# Side-chain changes in a minibinder against a DUF4920 protein

The binder covers a mixed surface on a DUF4920 domain-containing protein from Pseudomonadota. Charged and hydrophobic side chains on the target's strands form part of this surface, and loops and a short helix supply the rest. All structures and binding effects described here come from computation, and none has been measured.

Target sequence: MQRILVSLALFAAIGLAHAGEAVHFGKPLPSTAPVAVADAVAAFDQHAGKPQRFSGRIVEVCQAEGCWMVLEDNGQTARVMFKDHAFLIPKDSSGRAQVGGVLSRKELTPEQVAHLQEDGKGLAVSPVEYRILADGLEIEAGPKS

Starting binder, 63 residues: GGFSEREFREALREFRRYLREDDEDAIQAFFEEYLPFMSVAQESRIMRLFRRWRRRRRRRRRQ

Predicted structure:
């Protein structure tokens, strides 16, 4: 009980400490302007198959070891896999992020679709999953909005 | 969630083979095909084998 009360007294200091540092993993991102995931998927042939910079909000992180994540933008998702497993991310990662990588799509089997539906994570499930194989990631510093 | 015991056992056998062969392209393809659909426990088993293999491979490259 007393340990919990001491932790509450430190809340003001924590508030100041969370100001504004982006966190980077892997290689530098391409210097081009980021393309939002929804825009990239809407113009898939234009954006797929080549290294590009993508943006979205982290909505899911692999709870085993942070080996993948899901980005979302305006209802469109993409699963981000980390190339060569060169880095992992904290399982509690959240907020806006940018990735450097290659957009592709995977046709899911009926079993894979069923598995994702059973997980019930609130993400849209379709027979096509968009993927980004990423070699770089930046989790943006930002307000909790 | 996750694979059945039989399905996971078959996937694990394939993965161990890719590790023995040092087949990095097959290891990457395996992760992209299966990892998102594994339970936390199944994924943890795969990742432990992978980390052990990666440590051993680093030692061989330094020799």
């Amino acid at each position: 009980m007393q340990r919990i009360l001491v932790s509450l007294a430190l809340f003001a200091a924590i508030g100041l400490a969370h100001a504004g540092e982006a966190v980077h993993f892997g290689k530098p991102l391409p210097s081009t302007a980021p393309v939002a995931v929804a825009d990239a998927v809407a113009a898939f042939d234009q954006h797929a198959g080549k290294p590009q910079r993508f943006s979205g909000r982290i909505v899911e992180v692999c709870q085993a070891e942070g080996c993948w994540m899901v980005l979302e933008d305006n209802g469109q998702t993409a699963r981000v896999m980390f190339k060569d497993h060169a880095f992992l991310i904290p399982k509690d990662s959240s907020g806006r992020a940018q990735v450097g990588g290659v957009l592709s799509r995977k046709e899911l089997t009926p079993e894979q679709v069923a598995h994702l539906q059973e997980d019930g994570k609130g993400l849209a499930v379709s027979p096509v999953e968009y993927r980004i194989l990423a070699d770089g990631l930046e989790i943006e510093a930002g307000p909790k909005s | 969630g996750g694979f059945s015991e039989r399905e996971f056992r078959e996937a694990l056998r394939e993965f161990r083979r890719y590790l023995r062969e040092d087949d990095e392209d097959a290891i990457q393809a395996f992760f992209e095909e299966y990892l998102p659909f594994m339970s936390v426990a199944q994924e943890s088993r795969i990742m432990r084998l992978f980390r052990r293999w990666r440590r051993r491979r680093r030692r061989r490259r330094r020799q």

At the start, the binder's second helix lies against target residues Arg79, Met81, Lys106 and Arg131 in the strands and Gln112, His115 and Leu116 in the helix. Its third helix meets the target loops that carry Ala64, Glu65, Cys67 and His85. Each round mutates the current lead, initially this starting design, and is judged against it.

Round 1. F3L replaces a phenylalanine in the binder's N-terminal loop that has no stable contact with the target. The variant is predicted to bind better and becomes the current lead. Leu3 only grazes the target's His115, too little to explain the gain.

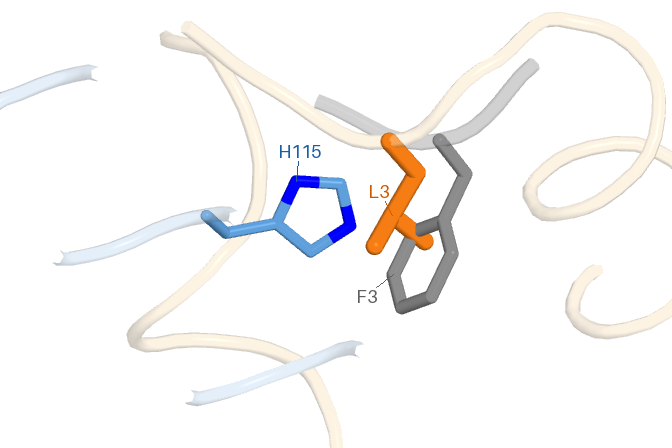
F3L is shown near target His115, with the old side chain in gray, the new one in orange and the target in blue. Here and below, any dashes link polar atoms that lie close in one sampled model; the description keeps to bonds found in a majority of the models.

Round 2. E43Y changes a glutamate in the binder's third helix that rests against target Ala64. This design ranks better, and the mutation is kept. Tyr43 contacts the target's Ala64, Glu65, Cys67 and His85 and hydrogen-bonds to Glu65 and His85. A large ring with a polar tip probably suits the space between these loops, and the change also removes a negative charge near Glu65. Elsewhere, binder Glu32 gains contact with target Leu133, and binder Leu35 with target Met81.

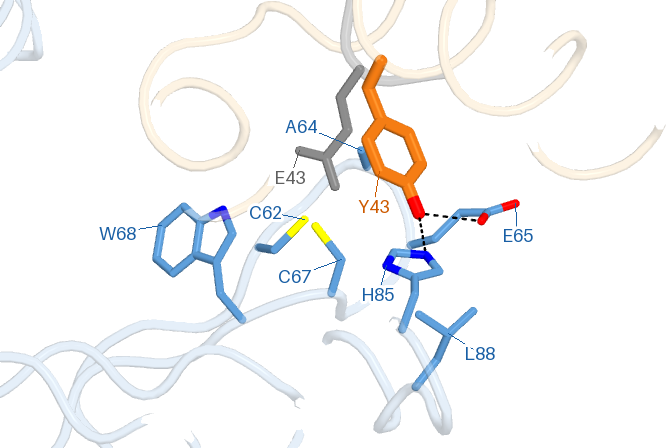
E43Y is shown with target Ala64, Glu65, Cys67 and His85.

Round 3. F31L removes a ring in the binder's second helix that lies against target His85. Predicted binding is about the same, so the current lead stands. Leu31 loses the His85 contact and merely brushes the target's Met81, which suggests that the ring contact is dispensable in this design.

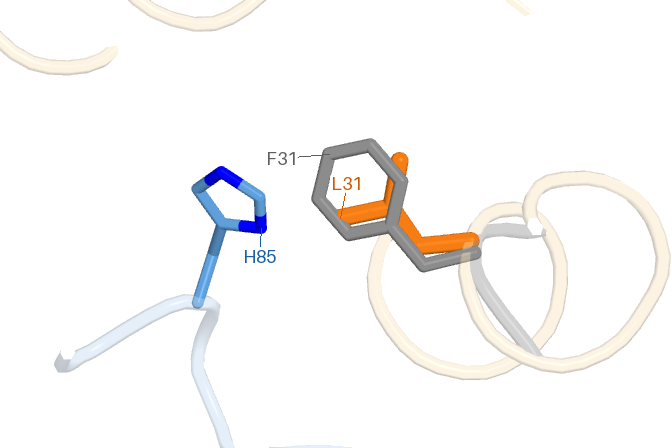
F31L is shown with target His85.

Round 4. Y43Q replaces the binder tyrosine that bridges the target's Glu65 and His85 loops. The variant is expected to be a weaker binder and is dropped. Gln43 still touches target Ala64 and forms a hydrogen bond to Trp68, but loses Glu65, Cys67 and His85. Binder Phe37 also gains contacts with target Lys106 and Leu108, yet these additions apparently cannot make up for the tyrosine.

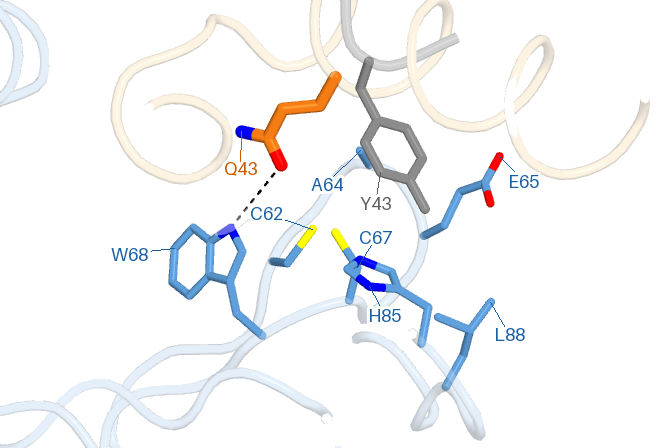
Y43Q is shown with target Ala64, Glu65, Cys67, Trp68 and His85.

Round 5. E33S shortens a glutamate in the binder's second helix that forms a salt bridge with target Lys106 and both side-chain and backbone hydrogen bonds with Gln112. The design ranks far worse, leaving the current lead in place. Ser33 retains only the backbone bond. It is short and uncharged, so the lost pairing with Lys106 and Gln112 is the likely cause.

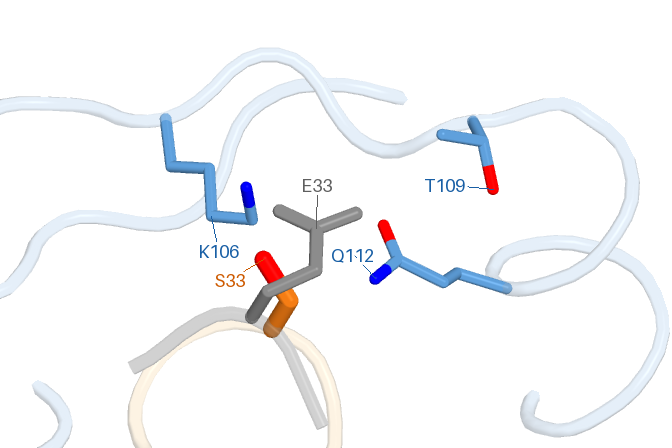
E33S is shown with target Lys106, Thr109 and Gln112.

Round 6. Y43Q and R58A are made together, replacing the binder's bridging tyrosine and a third-helix arginine with no lasting target contact. The pair is predicted to bind worse and is not retained. Gln43 again trades the tyrosine's broad contacts for target Ala64 and Trp68, while Ala58 stays clear of the target. Since Y43Q alone also ranks worse, it is probably sufficient to explain the result.

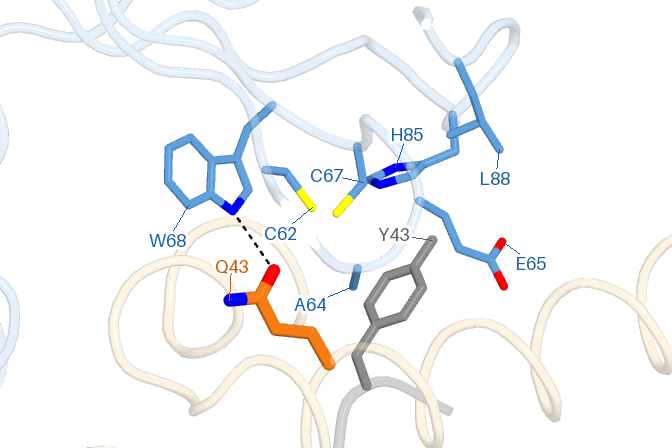
Y43Q is shown among target Ala64, Glu65, Cys67, Trp68 and His85.

Round 7. E33Q swaps the binder carboxylate that engages target Lys106 and Gln112 for a neutral amide. A far weaker binder is expected, and the mutation is discarded. Gln33 makes only glancing contact with either partner, and binder Phe37 loses its contact with target His115. Glutamine is nearly the same size as glutamate, which points to charge, beyond length alone, as what this position needs.

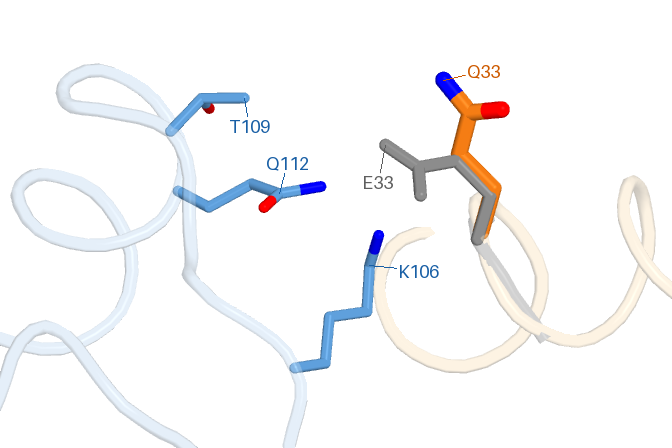
E33Q is shown with target Lys106, Thr109 and Gln112.

Round 8. E7L and F31Y are combined. Glu7, in the binder's first helix, hydrogen-bonds to target His115 and touches the like-charged Glu111, while binder Phe31 lies against target His85. The design ranks about the same, and neither mutation is kept. Tyr31 preserves the His85 contact, whereas Leu7 loses the hydrogen bond and scarcely reaches Glu111. Relief of repulsion may offset the lost bond, although the two mutations cannot be separated here.

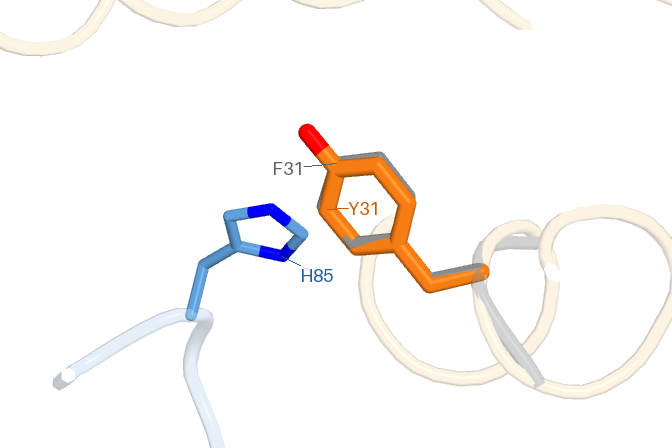
F31Y is shown with target His85.

Round 9. E33K reverses the charge of the binder residue paired with target Lys106 and Gln112. The variant is predicted to bind far worse, so the current lead is unchanged. Lys33 has no salt bridge and only skims Gln112. Repulsion from Lys106 may contribute, but neutral replacements also fare far worse, making the missing carboxylate the simplest shared explanation.

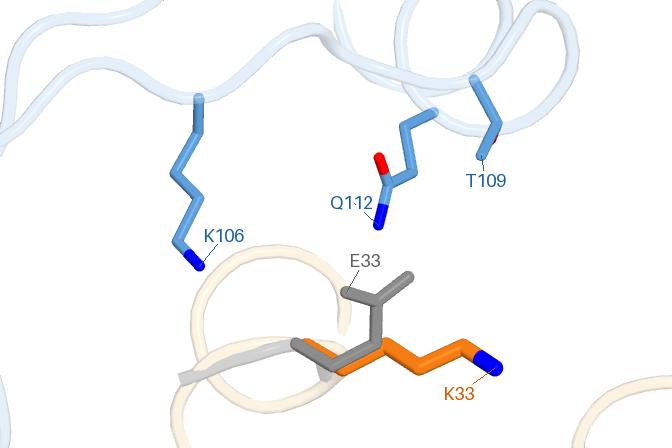
E33K is shown with target Lys106, Thr109 and Gln112.

Round 10. E32D and S44R alter the binder's second and third helices. Glu32 contacts target Met81 and Leu133 and has a backbone hydrogen bond with Arg131, while Ser44 has no persistent target contact. This variant is expected to be a stronger binder and takes over as the current lead. Asp32 keeps the Arg131 bond but gives up the other contacts, and Arg44 finds no steady partner. The contacts do not account for the gain, and neither mutation can be credited alone.

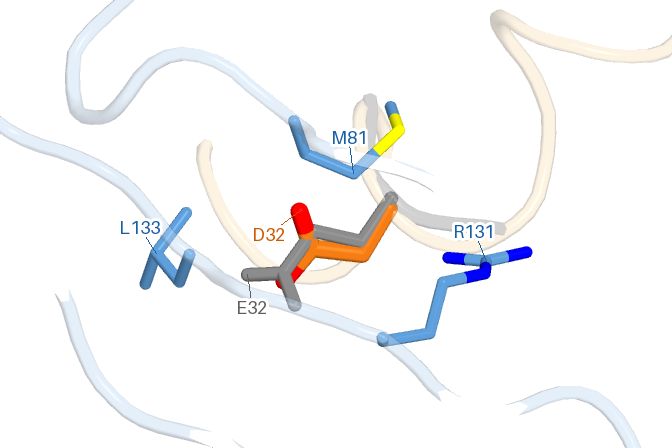
E32D is shown with target Met81, Arg131 and Leu133.

Round 11. F31I puts isoleucine in place of the binder ring that rests on target His85. It ranks far worse and is set aside. Ile31 leaves His85 and just grazes target Met81, while binder Leu35 gains contacts with target Cys67 and Trp68. Leucine at position 31 loses His85 without penalty in an earlier lead, so that loss is an incomplete explanation. Isoleucine branches close to the backbone and may fit this helix less well.

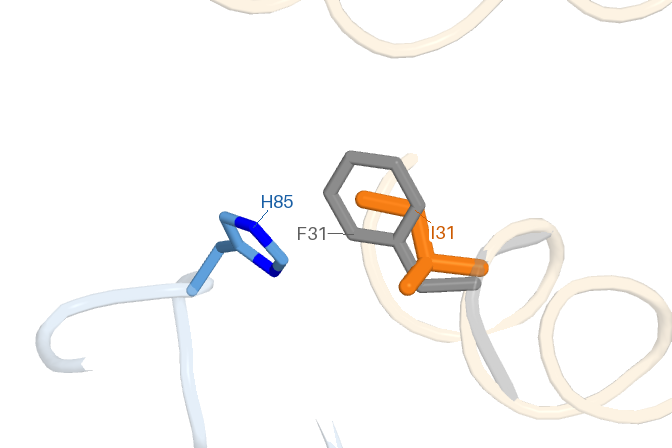
F31I is shown with target His85.

Round 12. F37L and Y43I make two aromatic binder residues aliphatic. Phe37 lies along the target helix at Gln112, His115 and Leu116, and Tyr43 spans the Glu65 and His85 loops. The combination is predicted to bind worse and goes no further. Leu37 loses His115, and Ile43 keeps only target Ala64 and Cys67, without hydrogen bonds. Binder Arg44 also comes close to the like-charged target Lys91. Any of these changes could contribute.

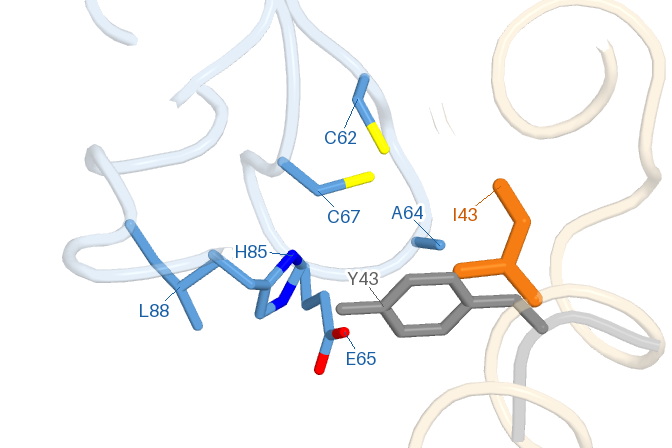
Y43I is shown with target Ala64, Glu65, Cys67 and His85.

Round 13. E7Q and P36A change binder Glu7, which has no stable target contact in the current lead, and Pro36, which sits against target Arg79 and Met81. A weaker binder is expected, and both mutations are dropped. Gln7 stays off the target, Ala36 retains only Arg79, and binder Tyr43 no longer packs against target His85. Proline's ring may help seat this part of the binder, though P36A is not tested alone.

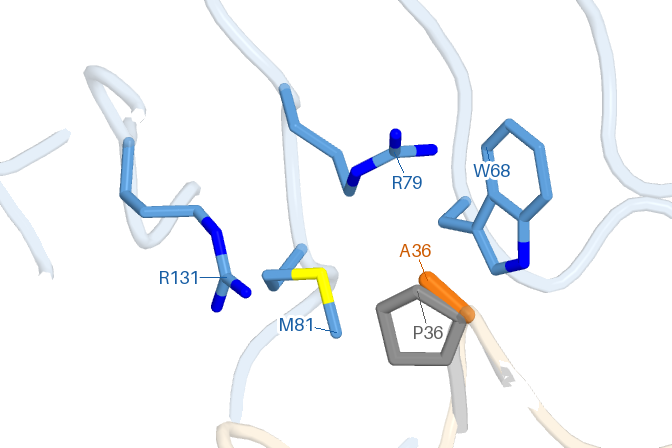
P36A is shown with target Trp68, Arg79, Met81 and Arg131.

Round 14. Y43Q is now applied to the lead containing Asp32 and Arg44, where Tyr43 still bonds to target Glu65 and His85. Here the variant ranks far worse and is not adopted. Gln43 once more contacts only target Ala64 and Trp68. New contacts from binder Leu35, Val40 and Arg44 do not compensate, suggesting that the tyrosine matters in both backgrounds.

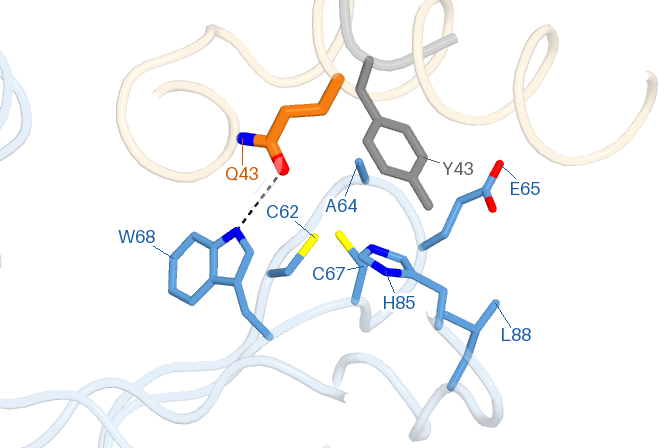
Y43Q is shown beside target Ala64, Glu65, Cys67, Trp68 and His85.

Round 15. Y43L substitutes leucine for the binder tyrosine that touches target Ala64, Glu65, Cys67 and His85. The design is predicted to bind worse, and the current lead holds. Leu43 keeps contact with Ala64, Glu65 and Cys67, but misses His85 and cannot form side-chain hydrogen bonds. Binder Arg44 again approaches target Lys91. Hydrophobic contact with one loop appears insufficient without tyrosine's reach and hydroxyl.

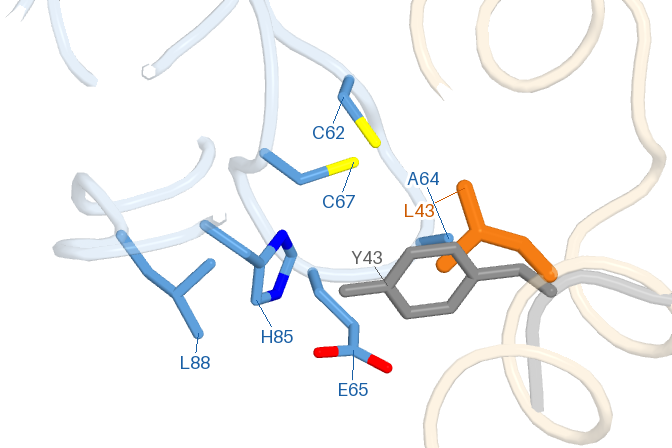
Y43L is shown with target Ala64, Glu65, Cys67 and His85.

Round 16. E24P and V40D change binder Glu24, in the second helix and without steady target contact, and Val40, in the third helix against target Ala64. The ranking is essentially unchanged, so neither is carried forward. Pro24 remains out of contact, and Asp40 still touches Ala64. Position 40 may be exposed enough to accept a charge, unless the two mutations offset each other.

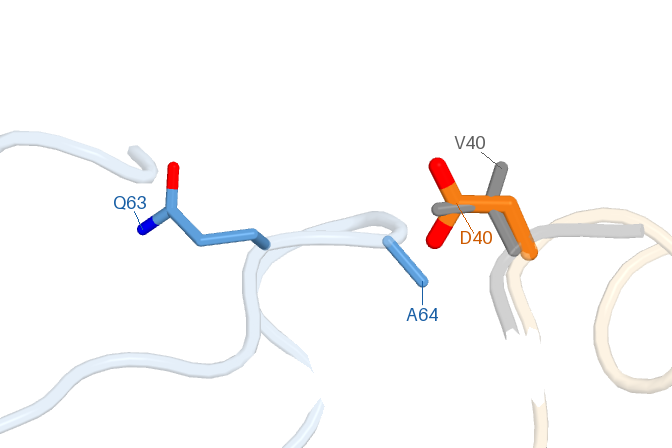
V40D is shown with target Gln63 and Ala64.

The best design overall is the lead from round 10, carrying F3L, E32D, E43Y and S44R. It is predicted to bind far better than the starting design, and its interface is modelled with confidence.

Final binder: GGLSEREFREALREFRRYLREDDEDAIQAFFDEYLPFMSVAQYRRIMRLFRRWRRRRRRRRRQ

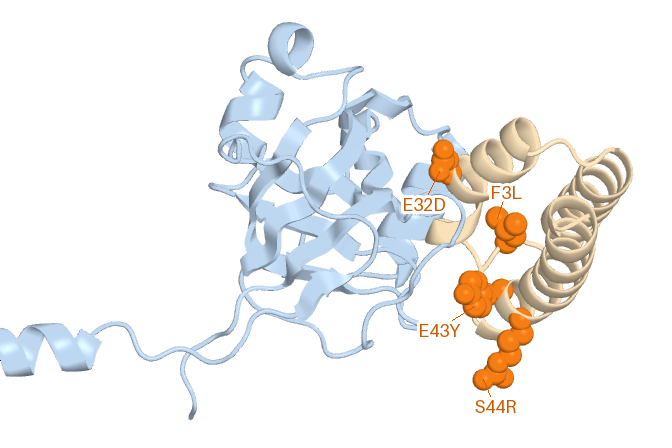
The final complex is shown with the target in pale blue, the binder in pale orange and the side chains that differ from the start as orange spheres.

For this target, the predictions most clearly favor two binder side chains. Position 33 calls for glutamate, whose carboxylate pairs with target Lys106 and hydrogen-bonds to Gln112. Position 43 calls for tyrosine, which covers target Ala64 and Cys67 and bonds to Glu65 and His85. Neutral or positive replacements at 33 are disfavored, as are smaller polar or aliphatic residues at 43.

The predictions also support keeping binder Pro36 against target Arg79 and Met81, and binder Phe37 against the target helix, although each is changed only alongside another mutation. Position 31 appears to accept phenylalanine, tyrosine or leucine, while isoleucine is best avoided. Leu3 and the Asp32 and Arg44 pair are favored for reasons the contacts leave unclear. The modelled interface also includes the binder's Met47, Phe50 and Arg54 at target His85, its Arg51 paired with target Glu65, its Leu35 on target Met81, and its Gln28 bonded to the backbone of target Asp84. These positions are never mutated, so their individual importance is unknown.